Substitutions in a minibinder against a Sphingomonas ACT domain-containing protein

Target sequence: MRVTVTGAASTSLLLRVVNLVALHELAFATLAAELADGGMVIRLDLADGAPPAEASLEKLRALVEVATVELTAQTGR

Starting minibinder: HKKKKKTITKTPRARARGKGARKIIQRYALRAFMEAIEEFDDVEEAIEAYAEKGDDSDLAITLSRLEVEEDDDDDDDDEIEMEFKITIKYELED

Folding the sequences together gives this model.
Amino acid sequence: MRVTVTGAASTSLLLRVVNLVALHELAFATLAAELADGGMVIRLDLADGAPPAEASLEKLRALVEVATVELTAQTGR
Amino acid sequence: HKKKKKTITKTPRARARGKGARKIIQRYALRAFMEAIEEFDDVEEAIEAYAEKGDDSDLAITLSRLEVEEDDDDDDDDEIEMEFKITIKYELED
């Protein structure tokens, strides 16, 4: 399972996302961030394969400057 | 034109005991990651340049879990140790 966060190219967005991952204790294998499409894309690969709680996704969506939060299986495009 | 390129690599290691050890270790790794991001002014500068101009700078950062050989022997269940790799790569216009 992969959570993909897109939003503004902002250090604050990056740090707030990382902080929420820590606070919600999301078990990750990899966290990656890059600049793309005029903004920032942050990808979180979950270690357990289990989906995160919906409340965690909603908190990510509520962050300032976050545009989208998507949960995807890593077998798809 | 000429770009300043840099790659920074850190390998923090954390140890913890007890049943919540994995959670403590993960929190430590994420804190180390945030501190590494904040340590280098060029990271914020690359993000801000990209936000202003779009294509003149770049950033790729990764935090990955590297586990110390857990497959072989796990006879001390009270203590877990994990290693992580932080990579920060950026390009800035001069």
């Amino acid at each position: 399972m992969r959570v993909t966060v897109t939003g503004a190219a902002s250090t604050s967005l990056l740090l707030r996302v990382v902080n929420l991952v820590a606070l919600h204790e999301l078990a990750f294998a990899t966290l990656a961030a890059e600049l793309a499409d005029g903004g920032m894309v942050i990808r979180l690969d979950l270690a357990d394969g289990a989906p995160p709680a919906e409340a965690s996704l909603e908190k990510l969506r509520a962050l300032v400057e976050v545009a989208t939060v998507e949960l995807t299986a890593q077998t798809g495009r | 034109h000429k770009k300043k390129k840099k790659t920074i690599t850190k390998t923090p290691r954390a140890r913890a005991r007890g049943k919540g050890a994995r959670k403590i270790i993960q929190r430590y790794a994420l804190r180390a990651f945030m501190e590494a991001i904040e340590e280098f002014d060029d990271v914020e500068e690359a993000i801000e340049a990209y936000a202003e101009k779009g294509d003149d700078s770049d950033l790729a950062i990764t935090l990955s879990r590297l586990e110390v050989e857990e497959d072989d022997d796990d006879d001390d269940d009270d203590e877990i140790e994990m290693e992580f790799k932080i990579t920060i790569k950026y390009e800035l216009e001069d």

Every structure here is a model, and every effect on binding is computed rather than measured.

1. What does K5->S + E44->D do to the starting binder? Prediction: The variant is tolerated, ranking about the same, and the starting design remains the parent. Position 5, in strand 1, has no lasting target contact either way. In helix 2, the shorter D44 hydrogen-bonds to target T11, which E44 only grazes. Binder F84 gains packing on target F28, while binder R27 loses its salt bridge to target E25, so gains and losses may cancel.

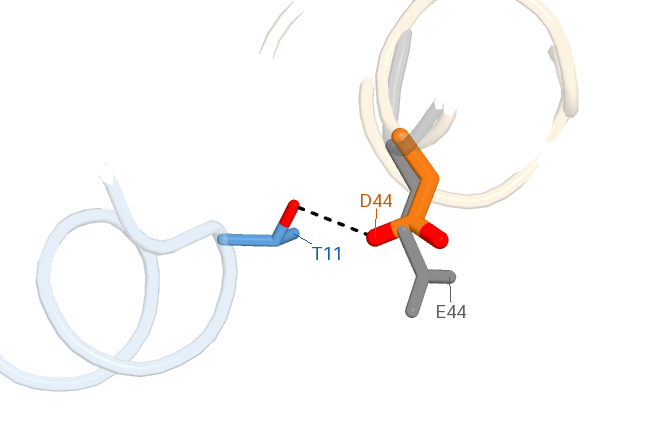
E44->D beside target T11, with the old side chain gray, the new one orange and the target's residues blue. These views use one predicted model apiece and draw its polar contacts as dashes; the text counts only contacts that most of the models share.

2. How does I37->E + A46->R fare? Prediction: It ranks far worse, and no reliable complex emerges. In the parent, I37 of helix 1 packs against target L14 and L15, and A46 of helix 2 lies at the edge of target L35. Putting charges beside these leucines is probably costly, though either substitution could be responsible.

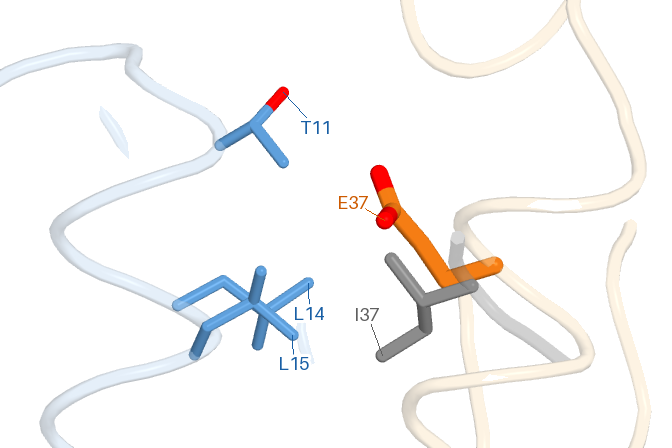
I37->E with target T11, L14 and L15.

3. What follows from I47->L + L63->V? Prediction: The variant underperforms in silico. Binder L47 keeps the isoleucine's contacts with target A9, S10 and T11 but misses M40. In strand 3, V63 still packs on target F28 and pairs with the L31 backbone. Binder Y50 loses its hold on target A36, and binder F33 shifts from target L31 to L14. Even conservative swaps appear to disturb the fit here.

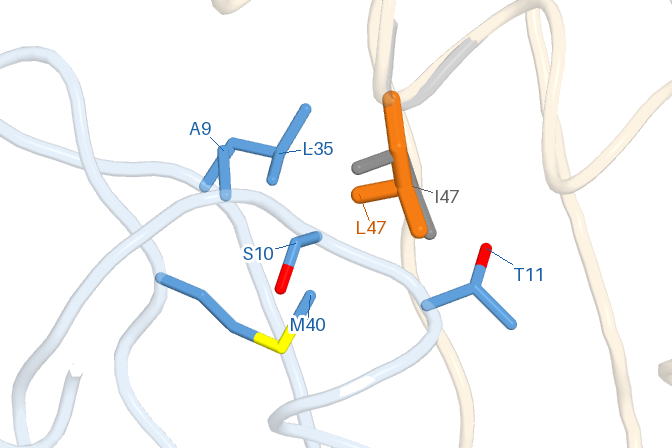
I47->L with target A9, S10, T11, L35 and M40.

4. What is the effect of A46->L + F84->L? Prediction: The pair is strongly damaging. Binder position 46 only brushes target L35 with either side chain, and in strand 4, L84 gives up the phenylalanine's faint contact with target F28. These small differences do not explain so large a drop.

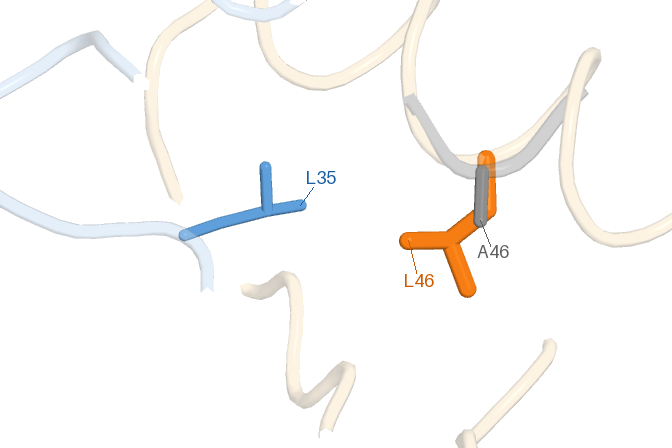
A46->L beside target L35.

5. Where does Q26->E + I61->V rank? Prediction: It ranks better and becomes the parent. In helix 1, E26 still packs on target F28 but lacks the glutamine's hydrogen bonding to the backbone of target L26 and F28. In strand 3, V61 keeps the backbone pairing with target A33 and now also packs against it, while binder F84 settles on target F28. The smaller valine may let the paired strands fit more snugly, but neither substitution is tested alone.

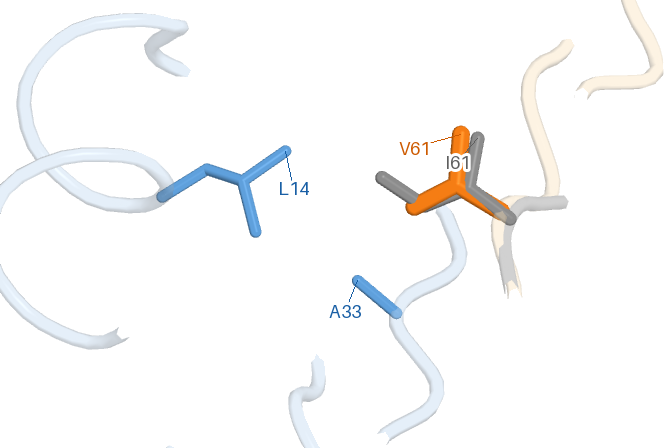
I61->V with target L14 and A33.

6. How does K5->S + M34->E compare with the new parent? Prediction: The two rank about level, and the parent stays. Binder position 5 again makes no lasting target contact. In helix 1, M34 lies across target L15, V18 and N19, whereas E34 retains only L15. The methionine's wider reach seems dispensable, perhaps because this site is exposed enough to keep a carboxylate in water.

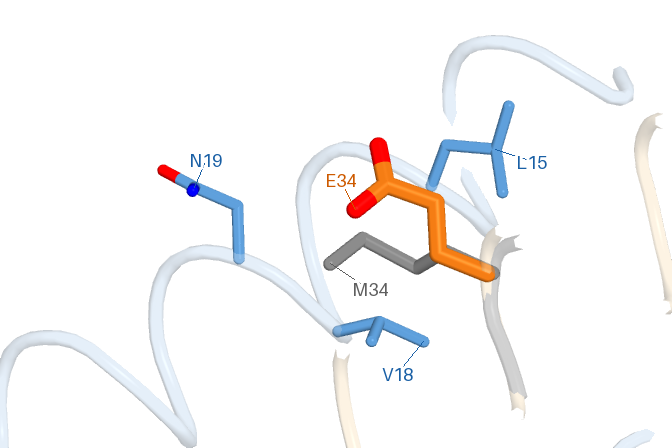
M34->E with target L15, V18 and N19.

7. What happens with I37->M + L59->H? Prediction: The complex is expected to be greatly destabilized. Binder M37 holds target L14 but not L15, and the helix 1 contacts rearrange: binder F33 and M34 gain target L14, while M34 loses target N19 and binder E38 loses target L15. Binder I47 also leaves target A9. In strand 3, H59 preserves backbone pairing and packing with target L35, but sets a polar ring against a hydrophobic side chain. Either the altered packing or that mismatch could contribute.

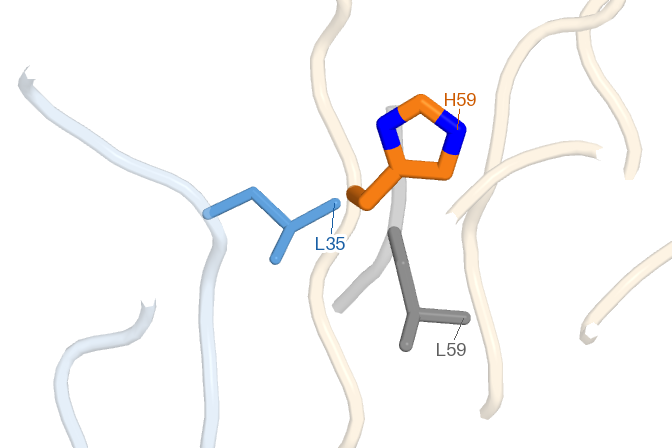
L59->H beside target L35.

8. What does Y50->H + F84->L bring? Prediction: The variant ranks worse. From helix 2, Y50 spreads over target A9, L35, A36, G38 and G39 and hydrogen-bonds to the backbone of D37 and G38. The smaller H50 loses A9 and G39 and bonds to the A36 and G38 backbone instead. Binder L84 falls short of target F28. Reduced coverage by the large rings is a plausible cause, at either site or both.

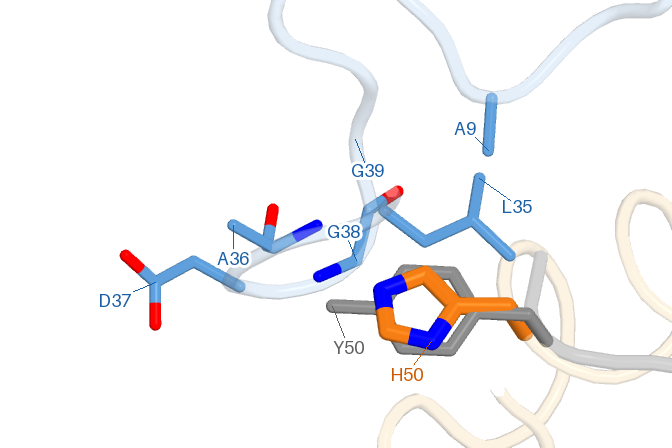
Y50->H with target A9, L35, A36, D37, G38 and G39.

9. How does the binder respond to Y50->L + V61->Y? Prediction: This is severely damaging, leaving no dependable binding mode. Leucine at binder position 50 cannot supply the tyrosine's side-chain hydrogen bonding to the target loop around D37 and G38. Tyrosine at 61 brings a bulky, polar-tipped ring where valine fits against target A33. Lost anchoring and crowding are both possible explanations.

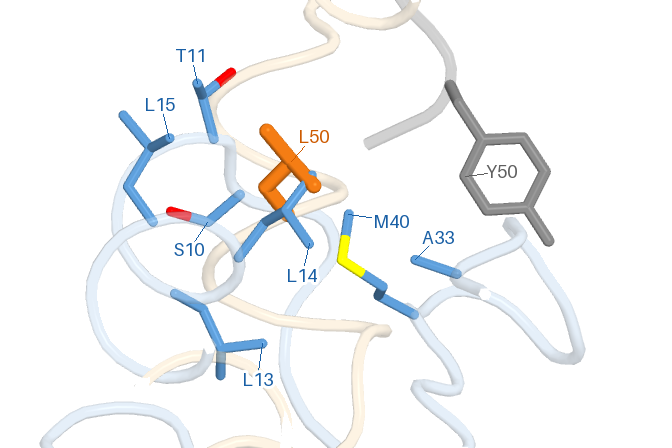
Y50->L overlaid on the parent's pose, with target residues including S10, T11, L14, A33 and M40.

10. What comes of D58->A + V61->F, both in strand 3? Prediction: The parent outperforms this variant in silico. Binder A58 drops the aspartate's marginal contact with target L35. Binder F61 keeps the pairing and packing with target A33 and reaches L14 too. However, binder I47 loses target M40, and binder Y50 loses packing on target A36 and its bond to the D37 backbone. The larger ring may gain its contact by nudging helix 2 away.

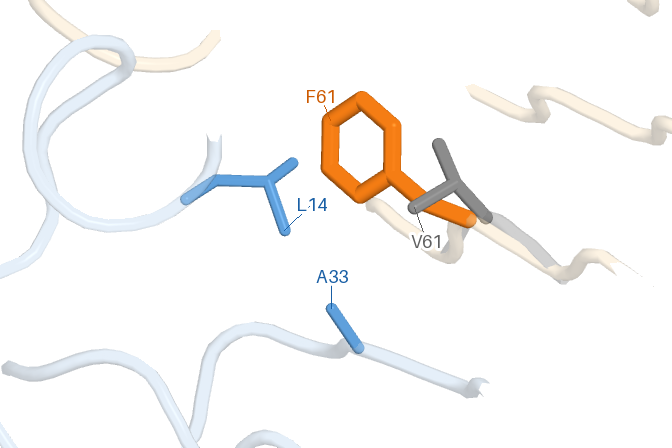
V61->F with target L14 and A33.

11. How does R27->A + L63->F perform? Prediction: It is expected to destabilize the complex. Alanine at 27, in helix 1, removes the binder's salt bridge from that position to target E25. Binder F63 keeps the leucine's packing on target F28 and backbone pairing with L31, but binder E26 and F84 both lose F28. The ring may displace its neighbors, and the missing charge may add to the cost.

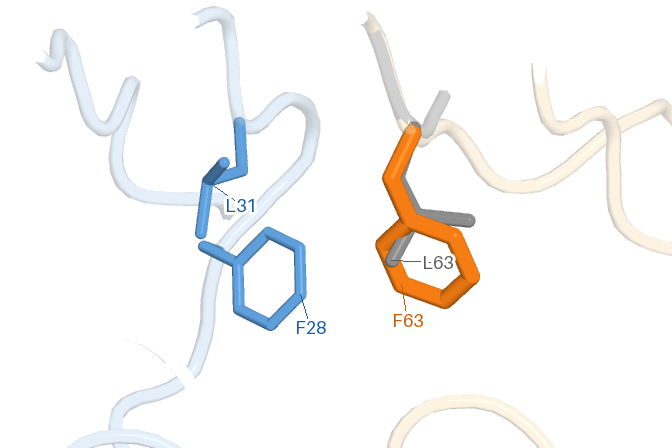
L63->F with target F28 and L31.

12. What is the result of E26->I + M34->Y, both in helix 1? Prediction: The variant falls far below the parent, and its placement on the target is uncertain. In the parent, E26 rests on target F28 and the flexible M34 on target L15, V18 and N19. Since glutamate is tolerated at 34, any trouble there more likely comes from tyrosine's rigid bulk than from losing methionine. The branched I26 could also be at fault.

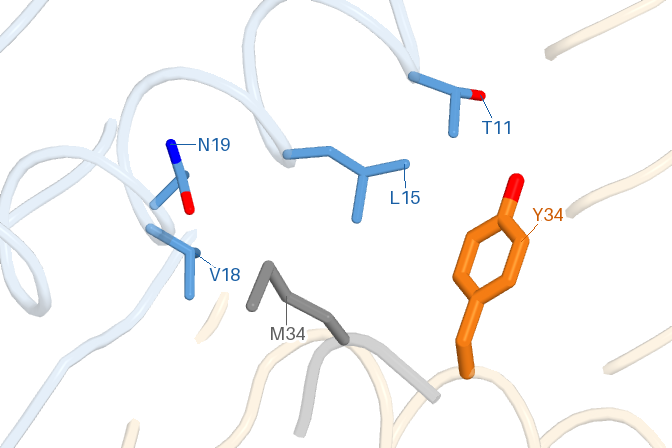
M34->Y overlaid on the parent's pose, with target T11, L15, V18 and N19.

13. What does G20->R + E38->L do? Prediction: The pair is advantageous, and this variant becomes the parent. Binder G20, in a loop, has no lasting target contact, whereas R20 forms a salt bridge with target E25. In helix 1, L38 packs on target L15 as the glutamate does, but offers it a wholly nonpolar side chain. Both changes suit their partners chemically, and the credit cannot be divided.

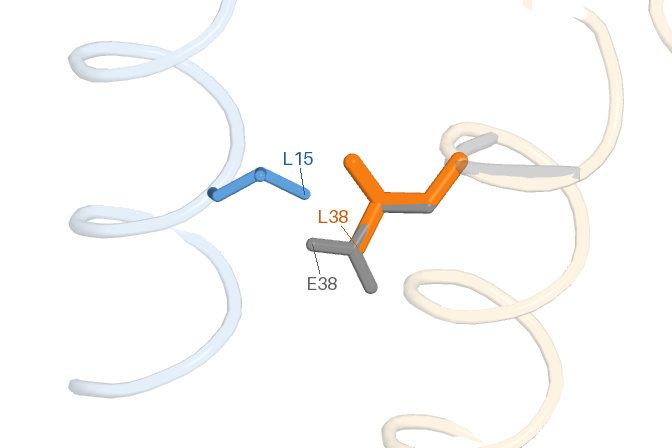
E38->L beside target L15.

14. Where does F33->V + L63->A stand? Prediction: It ranks far worse than the parent. Binder F33 reaches from helix 1 to target V18 and L31, while V33 only skims V18. Binder A63 retains backbone pairing with target L31 but loses F28, and binder V61 no longer packs on target A33. New contacts from binder E26 to target A27 and binder T62 to target A32 do not compensate. Shrinking both side chains probably hollows out the hydrophobic core of the interface.

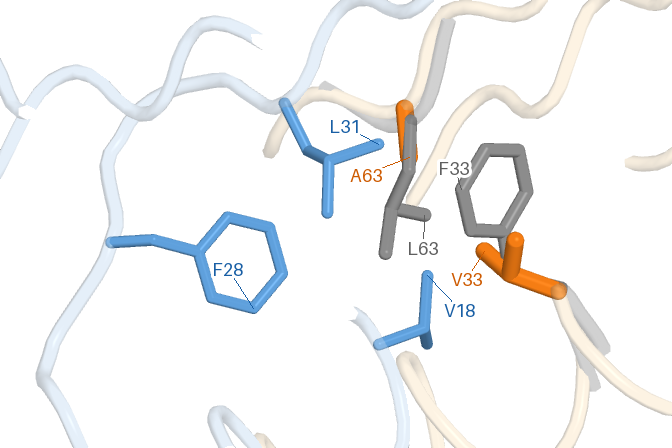
F33->V + L63->A with target V18, F28 and L31.

15. What is the effect of E44->D + E83->V? Prediction: The ranking is essentially unchanged, so the parent is kept. Binder position 83, in strand 4, makes no lasting target contact with either residue. Binder D44 again hydrogen-bonds to target T11, and again the variant gains nothing. That bond may only replace one that water would otherwise make.

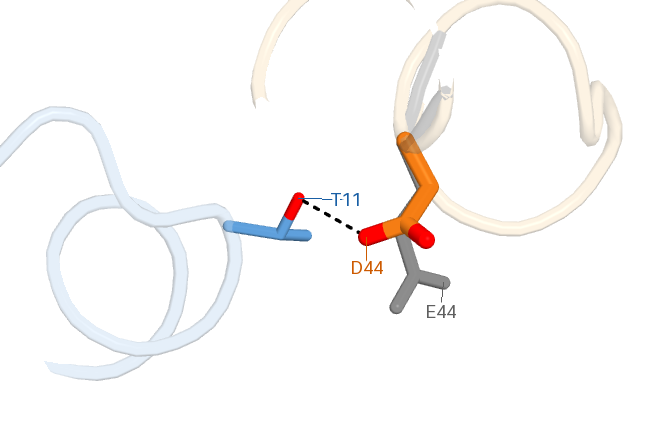
E44->D beside target T11.

16. How does F33->M + L59->A compare? Prediction: It underperforms in silico. Binder M33 preserves the phenylalanine's contacts with target V18 and L31. Binder A59, however, loses both packing and backbone pairing with target L35, and binder V61 stops packing on target A33. Alanine has the same backbone groups as leucine, so the leucine side chain may help hold the strands together, though M33 could share the blame.

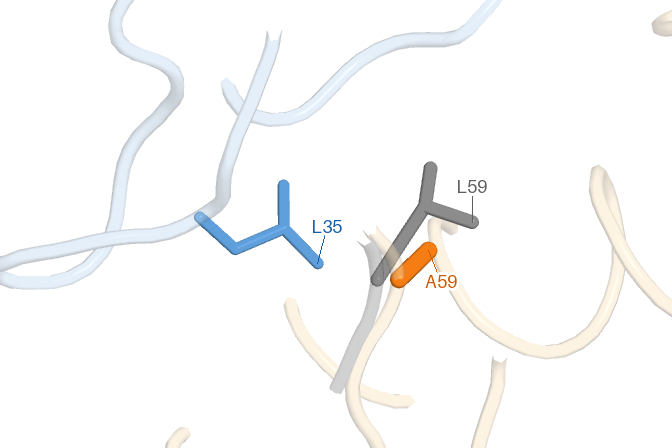
L59->A beside target L35.

17. What happens with Y50->T + L63->Q? Prediction: The variant ranks far worse, with no convincing docked structure. Threonine at binder position 50 is much shorter than the tyrosine that covers target A9 and the stretch around L35 to G39. Glutamine at 63 places a polar amide where leucine meets target F28. Widely separated anchors are probably weakened at once.

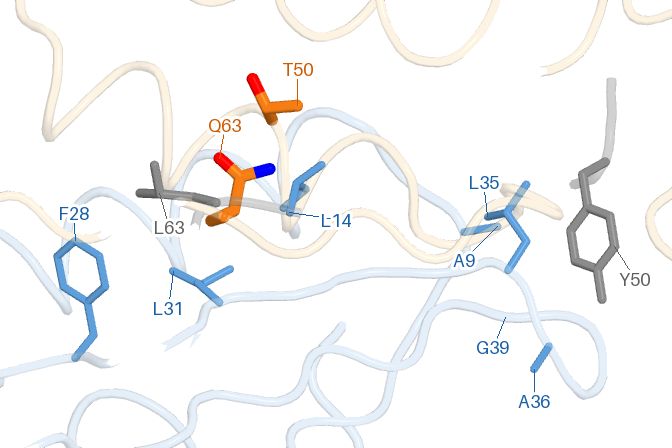
Y50->T + L63->Q overlaid on the parent's pose, with target residues including A9, F28, L31, L35 and A36.

18. How does R27->E + L63->F fare? Prediction: It is expected to destabilize the complex severely. In this parent, binder R27 only brushes target A22 and L23. E27 puts a negative charge near target E25, and the salt bridge from binder R20 disappears. With F63, binder E26 and F84 again lose target F28, although binder T62 gains target A32. The drop exceeds that of variant 11, which suggests charge repulsion on top of crowding, though the parents differ.

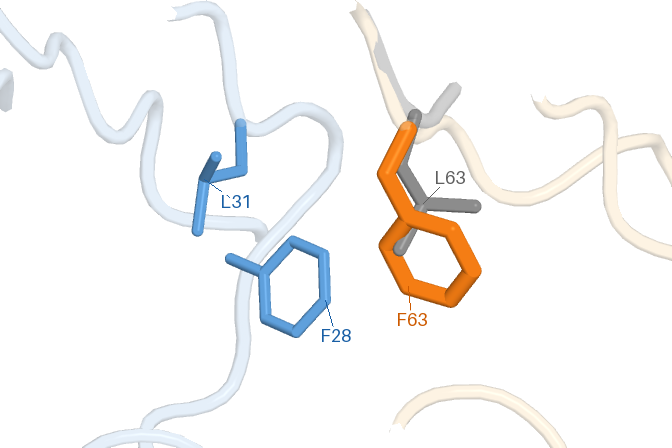
L63->F with target F28 and L31.

The best design is variant 13, which carries G20->R + Q26->E + E38->L + I61->V. It ranks far better than the starting binder, and its interface is predicted with confidence.

Final sequence: HKKKKKTITKTPRARARGKRARKIIERYALRAFMEAILEFDDVEEAIEAYAEKGDDSDLAVTLSRLEVEEDDDDDDDDEIEMEFKITIKYELED

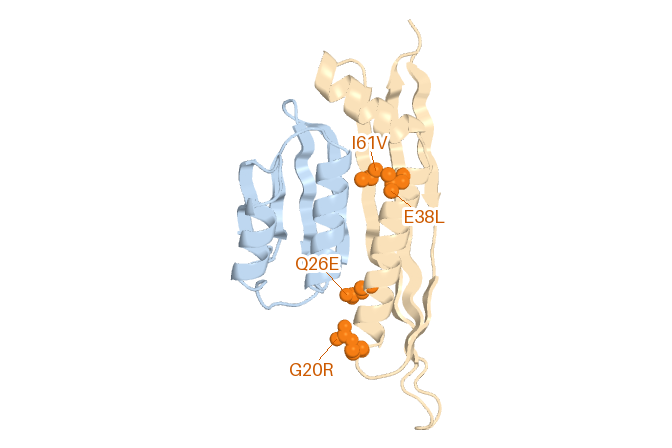
The final complex, with the target pale blue, the binder pale orange and side chains that differ from the start as orange spheres.

What does this target want from a binder? The predictions favor a hydrophobic helix face beside a strand that extends the target's sheet. In binder helix 1, L30, F33, I37 and L38 cover the target helix from L14 to A22, while position 34 accepts methionine or glutamate. Binder residues 59, 61, 63 and 65 pair with the backbone of target L35, A33, L31 and A29. The favored side chains there are leucine at 59 and 63 and a compact valine at 61, with binder E26 and F84 joining L63 around target F28.

In binder helix 2, the models favor isoleucine at 47, against target A9 to T11 and M40, and tyrosine at 50, which both packs and hydrogen-bonds at the loop around target G38. Near target E25 they favor positive charge, supplied by binder R20 and K23.

Because the substitutions come in pairs, each single preference is an inference. With that limit, the predictions argue against aromatic rings at binder positions 61 and 63, smaller residues at 33, 50, 59, 63 or 84, polar or charged groups at 37, 59 or 63, and negative charge at 27.